Side-chain replacements in a minibinder against an Azoarcus anti-anti-sigma factor

The target is an anti-anti-sigma factor from Azoarcus.

Target sequence: MSHPADTDQPDAEDRLRVALTGDVDIYAAETLKAQLLDQLLRTRVLELDLAEVSLIDTAGMQILVLLKRTAEREGRELRLSQHSATAAEAIQFLGLGPFFGDPLPIQPQWT

Starting binder sequence: SPNPPPTEPDEEQRELLEAFALYQLRADRKQGIKDPKVKREAKEKHIEFFADEFNVLPDAILKIIEEVERAN

This is the structural model for those sequences.
């Protein structure tokens, strides 16, 4: 049986940027979780562009939490960027800003 | 993958589940969803998702959601 040399992967990519779009929610969760974990483990840095996120529910937020914890465990880096207002509000409401560590684009809120 | 049997949430998991329940309650009120069947089905899907994610008893998650709903 011949060895398929053309499918050997290089070392993990230096950086991979993925845009999340539309509804990041319970209905998309299983597919997104599998896709994003795979992408995270193939790169040193995974950047998630959140500009086109129109809705994110608690399942979507838990996927982001899982990705961050997995990145830390596996010596990878997760970066969130370009937050839509909806995504920034969810992170802030849940008190997850310090956990993710990325700058948020929204105005300071009285808490 | 094989997991140990589901358990009660630990303190960190409980705090996160309470925050998620409050976030979802706020979102539901803004949207004005009125159909009880749609609300129930979405809630059941979320509970199943979190029970799997945290390896936690589904009834424990439901109880947290109901406590948050009663308090708010």
């Amino acid at each position: 049986m011949s060895h398929p040399a053309d499918t050997d992967q290089p070392d993990a990519e230096d950086r991979l940027r993925v845009a999340l779009t539309g509804d990041v929610d319970i209905y998309a969760a299983e597919t997104l979780k599998a896709q994003l974990l795979d992408q995270l483990l193939r790169t040193r840095v995974l950047e998630l562009d959140l500009a086109e996120v129109s809705l994110i529910d608690t399942a979507g937020m838990q996927i982001l939490v899982l990705l961050k914890r997995t990145a830390e465990r596996e010596g990878r880096e997760l970066r969130l960027s370009q937050h839509s207002a909806t995504a920034a509000e969810a992170i802030q409401f849940l008190g997850l800003g310090p956990f993710f560590g990325d700058p948020l684009p929204i105005q300071p809120q009285w808490t | 993958s094989p997991n140990p049997p589901p358990t009660e949430p630990d303190e960190e998991q409980r705090e996160l589940l309470e925050a998620f329940a409050l976030y979802q309650l706020r979102a539901d009120r803004k949207q004005g969803i009125k159909d009880p069947k749609v609300k129930r089905e979405a809630k059941e899907k979320h509970i199943e998702f979190f029970a799997d994610e945290f390896n936690v008893l589904p009834d424990a998650i439901l109880k947290i959601i109901e406590e948050v709903e009663r308090a708010n």

All structures and changes in binding described here are computed predictions, not laboratory measurements.

The first design replaces F with L at position 20, in the binder's first helix. According to the structural model, this decreases binding. F20 lies against the target's T58, M61, Q62 and L94, whereas leucine keeps only T58. The binder's Q24 also comes to rest on T58, but that apparently cannot make up for the broad aromatic ring.

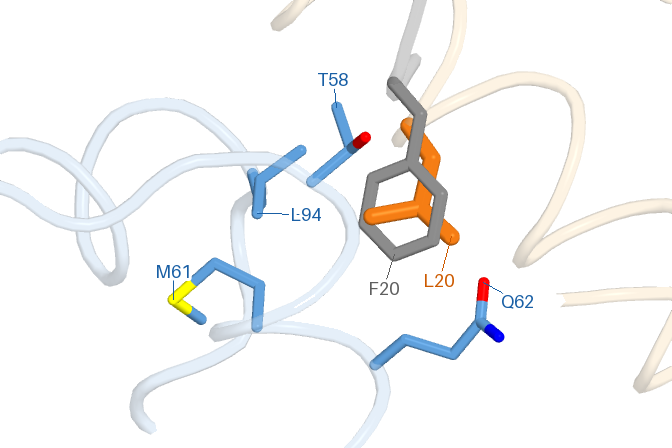
F to L at binder position 20, with the old side chain in gray, the new one in orange and the target's T58, M61, Q62 and L94 in blue. The close-ups each come from a single predicted structure, whose polar contacts are dashed; the text goes by what most predictions agree on, which may be fewer bonds.

Changing Y to R at position 23, in the same helix, should make binding much weaker. Y23 hydrogen-bonds to the backbone of the target's I56 and rests against D57, A90, F93 and L94. Arginine keeps most of this and adds a salt bridge to the target's E89, but loses D57. The binder's R26 meanwhile gives up its own bridge to E89, and its E53 lets go of the target's Q62. A flexible, charged chain probably suits this largely hydrophobic site poorly.

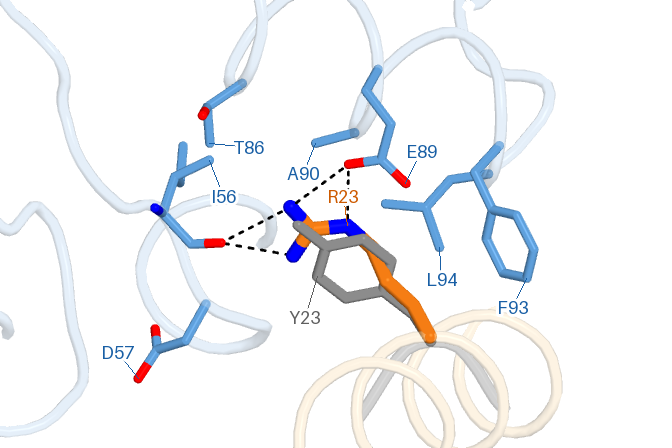
Y to R at position 23, with target residues including I56, D57, E89, F93 and L94.

Combining F to V at position 20, Y to L at 23 and E to D at 53 is predicted to weaken binding greatly. Two aromatic rings go, and the second-helix glutamate that reaches the target's K33 and Q62 is shortened. The model cannot place this binder reliably, so there are no new contacts to read and no way to divide the blame.

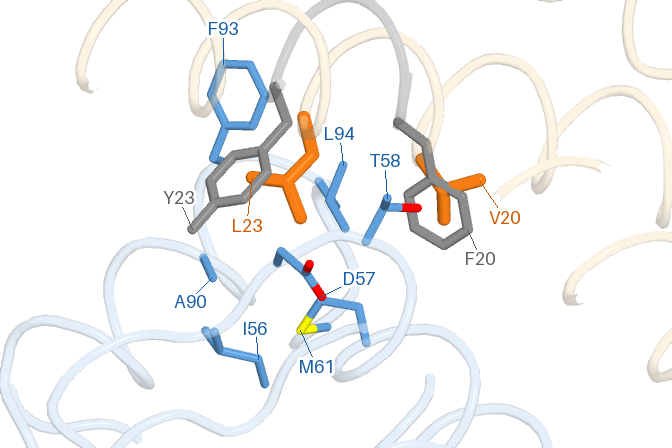
Y to L at position 23 and F to V at 20, with target residues including I56, T58, M61, F93 and L94.

With F to I at position 20 alone, the model indicates a large decrease in binding. Again it finds no dependable arrangement of the complex. Isoleucine is hydrophobic, but it branches close to the backbone and presumably cannot cover the target from T58 to L94 as the ring does.

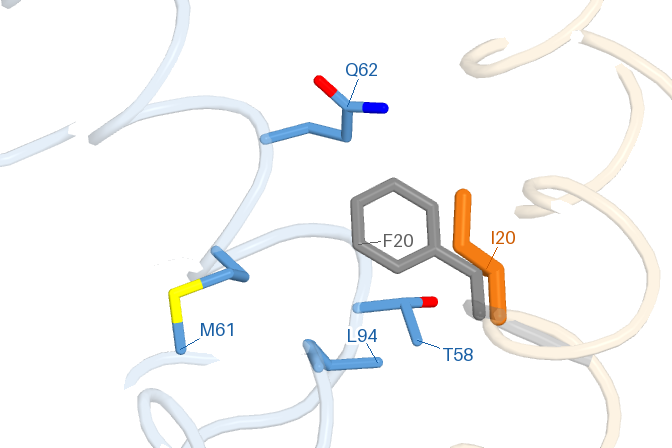
F to I at position 20, with the target's T58, M61, Q62 and L94.

Replacing E with R at position 53 should make binding far weaker. E53 forms a salt bridge with the target's K33 and a hydrogen bond with Q62, and lies against both. The arginine version has no trustworthy docked structure, though a bulky positive group facing K33 is a plausible source of trouble.

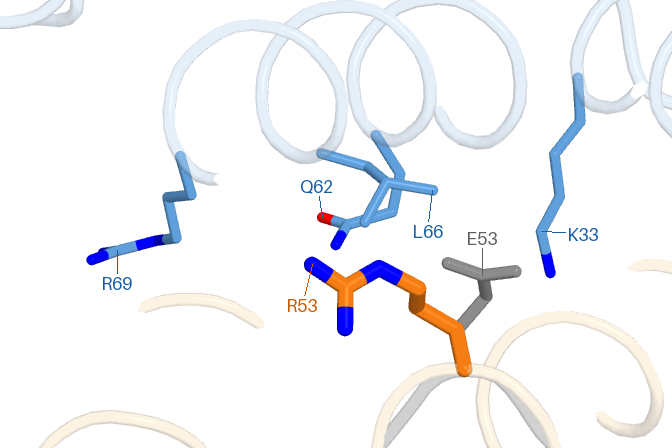
E to R at position 53, with the target's K33, Q62, L66 and R69.

E to L at the same position weakens predicted binding, though less severely. Leucine still leans on the target's K33 and Q62 and also reaches L66, but it can form neither the salt bridge nor the hydrogen bond. The extra hydrophobic contact seems only partial compensation.

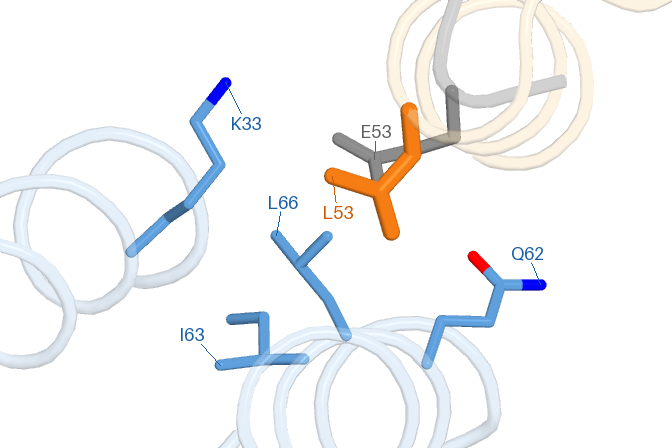
E to L at position 53, with the target's K33, Q62, I63 and L66.

The next design has A to G at position 19, K to I at 30 and F to Y at 50. According to the model, binding decreases sharply. In the first helix, G19 only grazes the target's F93 and L94, as alanine does, and I30 loses the lysine's faint contact with E89. In the second, Y50 keeps the phenylalanine's contacts with the target's T58 and Q62 and adds a hydrogen bond to T58. However, the binder shifts and its E53 stops hydrogen-bonding to Q62. Glycine may also loosen the helix, but no single cause can be separated out.

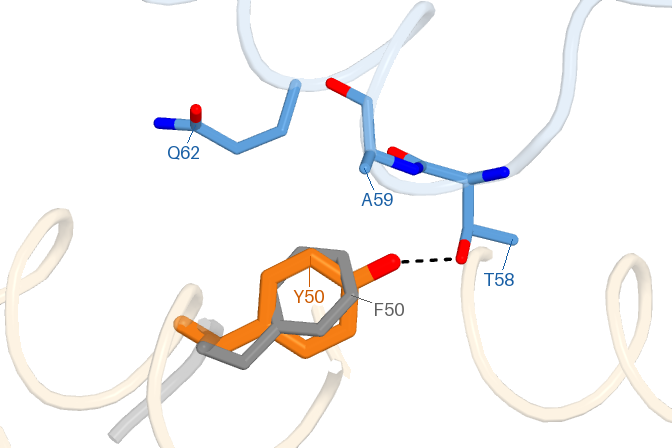
F to Y at position 50, with the target's T58, A59 and Q62.

Introducing Y to V at position 23, H to E at 46 and F to T at 50 should make binding weaker. Valine loses the target's A90 and the hydrogen bond to I56. H46, in the second helix, hydrogen-bonds to the target's D57, whereas glutamate bonds to the A59 backbone and brings a negative charge close to that aspartate. T50 gains a hydrogen bond to Q62 but leaves T58. Charge repulsion and the smaller side chains could all contribute.

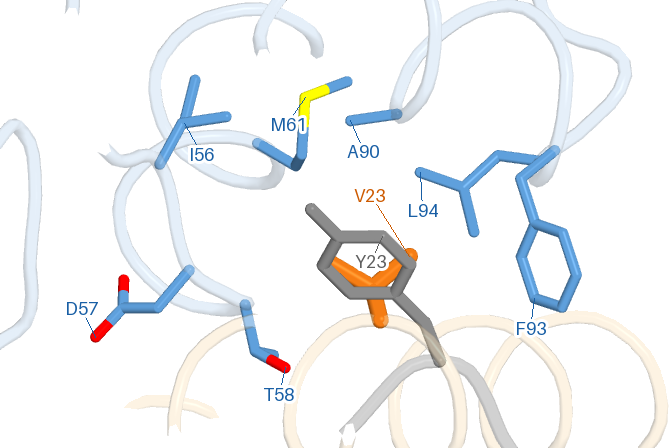
Y to V at position 23, with target residues including I56, D57, A90, F93 and L94.

Together, L to F at position 16, Y to L at 23 and K to L at 30 greatly weaken modelled binding. F16 reaches the target's L96, where leucine only brushes Q62, and L30 makes no lasting contact. L23 picks up the target's T58 and M61 but gives up D57, F93 and the bond to I56. Losing the tyrosine is a reasonable suspect, although it is not isolated here.

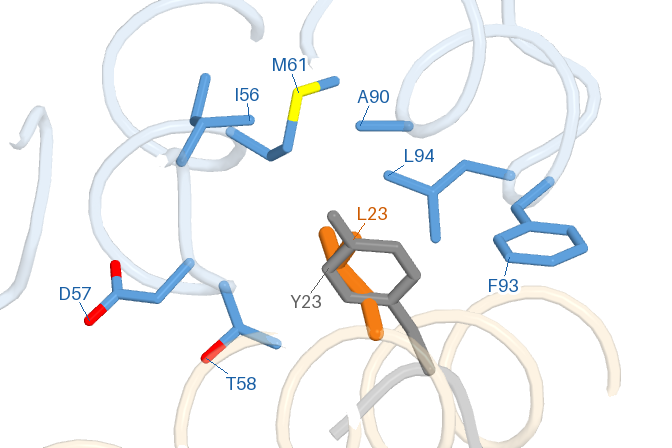
Y to L at position 23, with target residues including I56, T58, M61, A90 and L94.

Another design combines Y to F at position 23, A to L at 42 and F to L at 50. The model indicates increased binding. F23 cannot hydrogen-bond to the target's I56, but it retains the tyrosine's other contacts and adds T58 and M61. In the second helix, L42 settles against the target's Y27, which alanine hardly reaches, and L50 still meets T58 and Q62. All three replacements are carried forward, and this becomes the current lead.

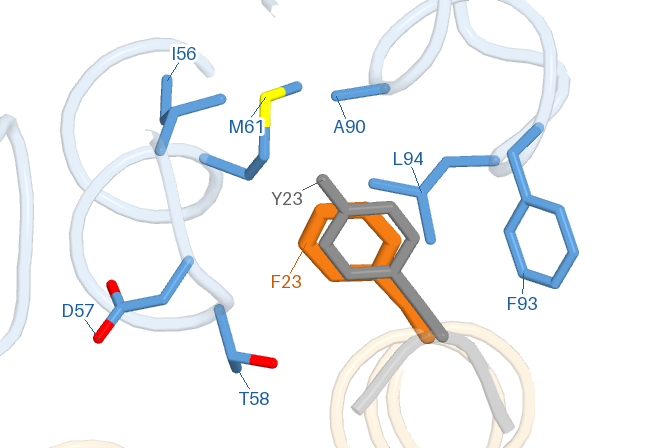
Y to F at position 23, with target residues including D57, T58, M61, F93 and L94.

Changing F back to Y at position 23 in the current lead should make binding tighter. The ring gives up the target's T58 and M61 but recovers the hydrogen bond to the I56 backbone, while the binder's H46 trades contact with T58 for D57. The hydroxyl appears to be worth more than the extra nonpolar contact. The previous gain therefore probably comes from L42, L50 or both. This design takes over as the current lead.

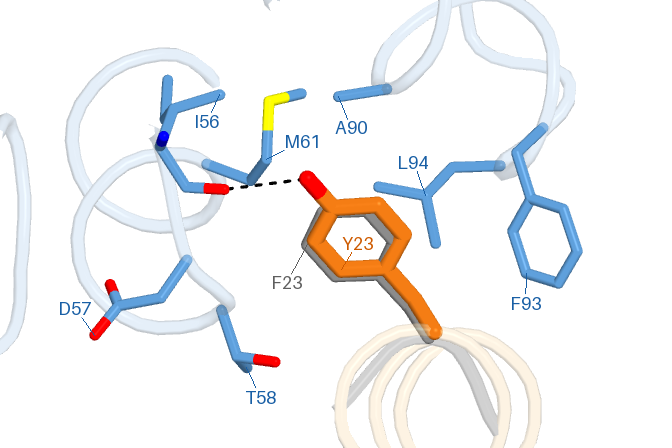
F to Y at position 23, with target residues including I56, D57, A90, F93 and L94.

Making F to L at position 20, A to L at 27 and F to E at 54 leaves predicted binding about unchanged. L20 keeps the target's T58 and L94 and gains a backbone hydrogen bond to T58, but loses M61 and Q62. L27, in the first helix, reaches the target's D57. E54 exchanges the ring's contact with Q62 for a hydrogen bond to it and a salt bridge to the target's R69, while the binder's E53 loses its own bond to Q62. Gains and losses may be cancelling, and the current lead stays.

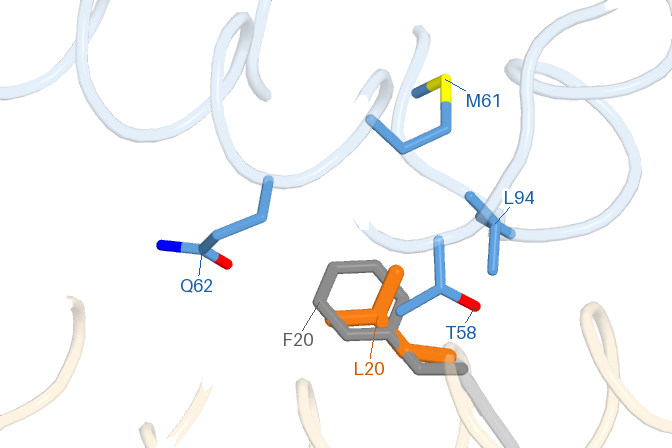
F to L at position 20 in the combined design, with the target's T58, M61, Q62 and L94.

According to the model, F to L at position 20 on its own greatly decreases the current lead's binding. Leucine makes the same contacts as in the previous design, again missing the target's M61 and Q62. This supports a need for the ring, and suggests that L27, E54 or both were offsetting its loss.

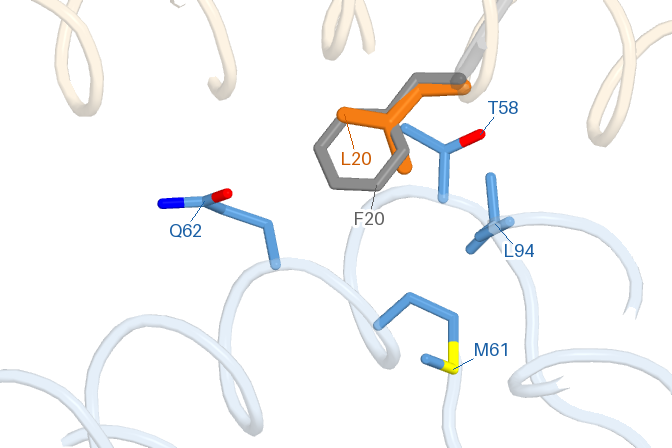
F to L at position 20 alone, with the target's T58, M61, Q62 and L94.

E to D at position 53 should make binding much weaker. Aspartate keeps the salt bridge to the target's K33 and the hydrogen bond to Q62, losing only the snug contact alongside K33. That hardly explains so large a drop. Since even uncharged leucine costs less in the starting binder, reach and fit may matter here at least as much as charge.

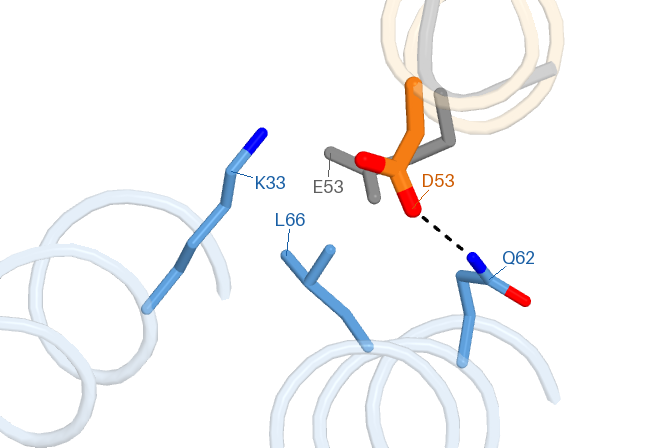
E to D at position 53, with the target's K33, Q62 and L66.

A to L at position 27 alone strengthens predicted binding. Alanine has no consistent contact with the target, whereas leucine extends to lie against D57, with no other contacts changing. It probably adds buried surface, and may shelter the hydrogen bond between that aspartate and the binder's H46. The replacement is kept in the current lead.

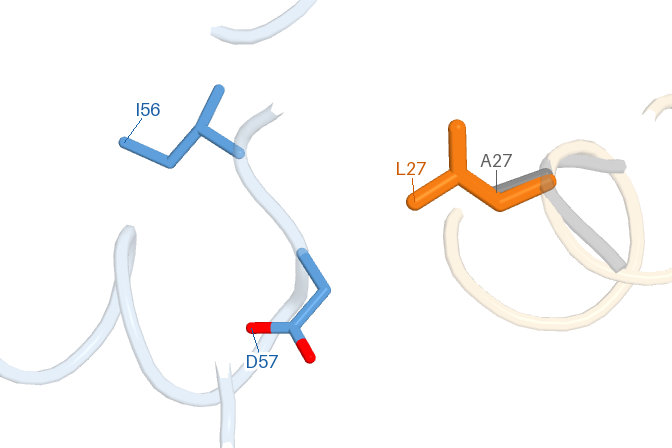
A to L at position 27, with the target's I56 and D57.

With L to I at position 16, the model indicates essentially unaffected binding. Leucine only skims the target's Q62, R69 and L96, and isoleucine skims R69 alone. Elsewhere the binder's K30 gains a salt bridge to the target's E89, and its F20 loses M61. Position 16 seems too peripheral for this swap to matter, and the current lead stays.

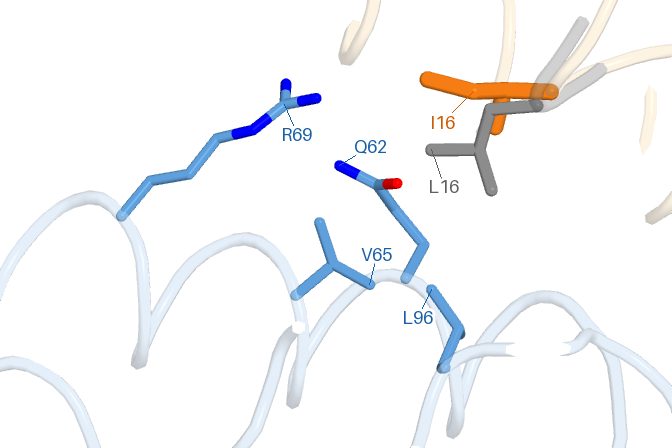
L to I at position 16, with the target's Q62, V65, R69 and L96.

The best design overall carries A to L at position 27, A to L at 42 and F to L at 50. It is predicted to bind far better than the starting binder, with a confidently modelled interface.

Final binder sequence: SPNPPPTEPDEEQRELLEAFALYQLRLDRKQGIKDPKVKRELKEKHIEFLADEFNVLPDAILKIIEEVERAN

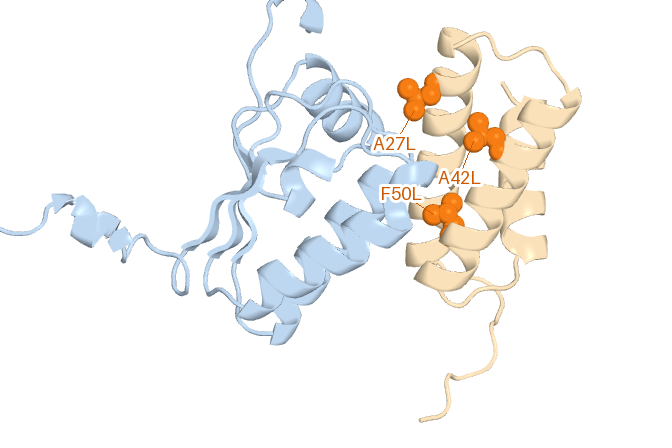
The final complex, with the target in pale blue, the binder in pale orange and the side chains that differ from the start as orange spheres.

Against this target, the predictions favor two aromatic anchors on the binder's first helix: F20 across the target's T58, M61, Q62 and L94, and Y23 against A90, F93 and L94 with its hydrogen bond to the I56 backbone. On the second helix they favor a full-length glutamate at 53, reaching the target's K33 and Q62. The binder's F49 and H46 also sit in the interface throughout the leads, though F49 is never varied and H46 never alone. Around this core, leucine is favored at binder position 27, against the target's D57, and as a pair at 42 and 50, against Y27 and Q62. The predictions argue against aliphatic side chains at 20, arginine and probably aliphatic side chains at 23, a shorter, uncharged or positive residue at 53 and, more tentatively, a negative charge at 46 beside the target's D57.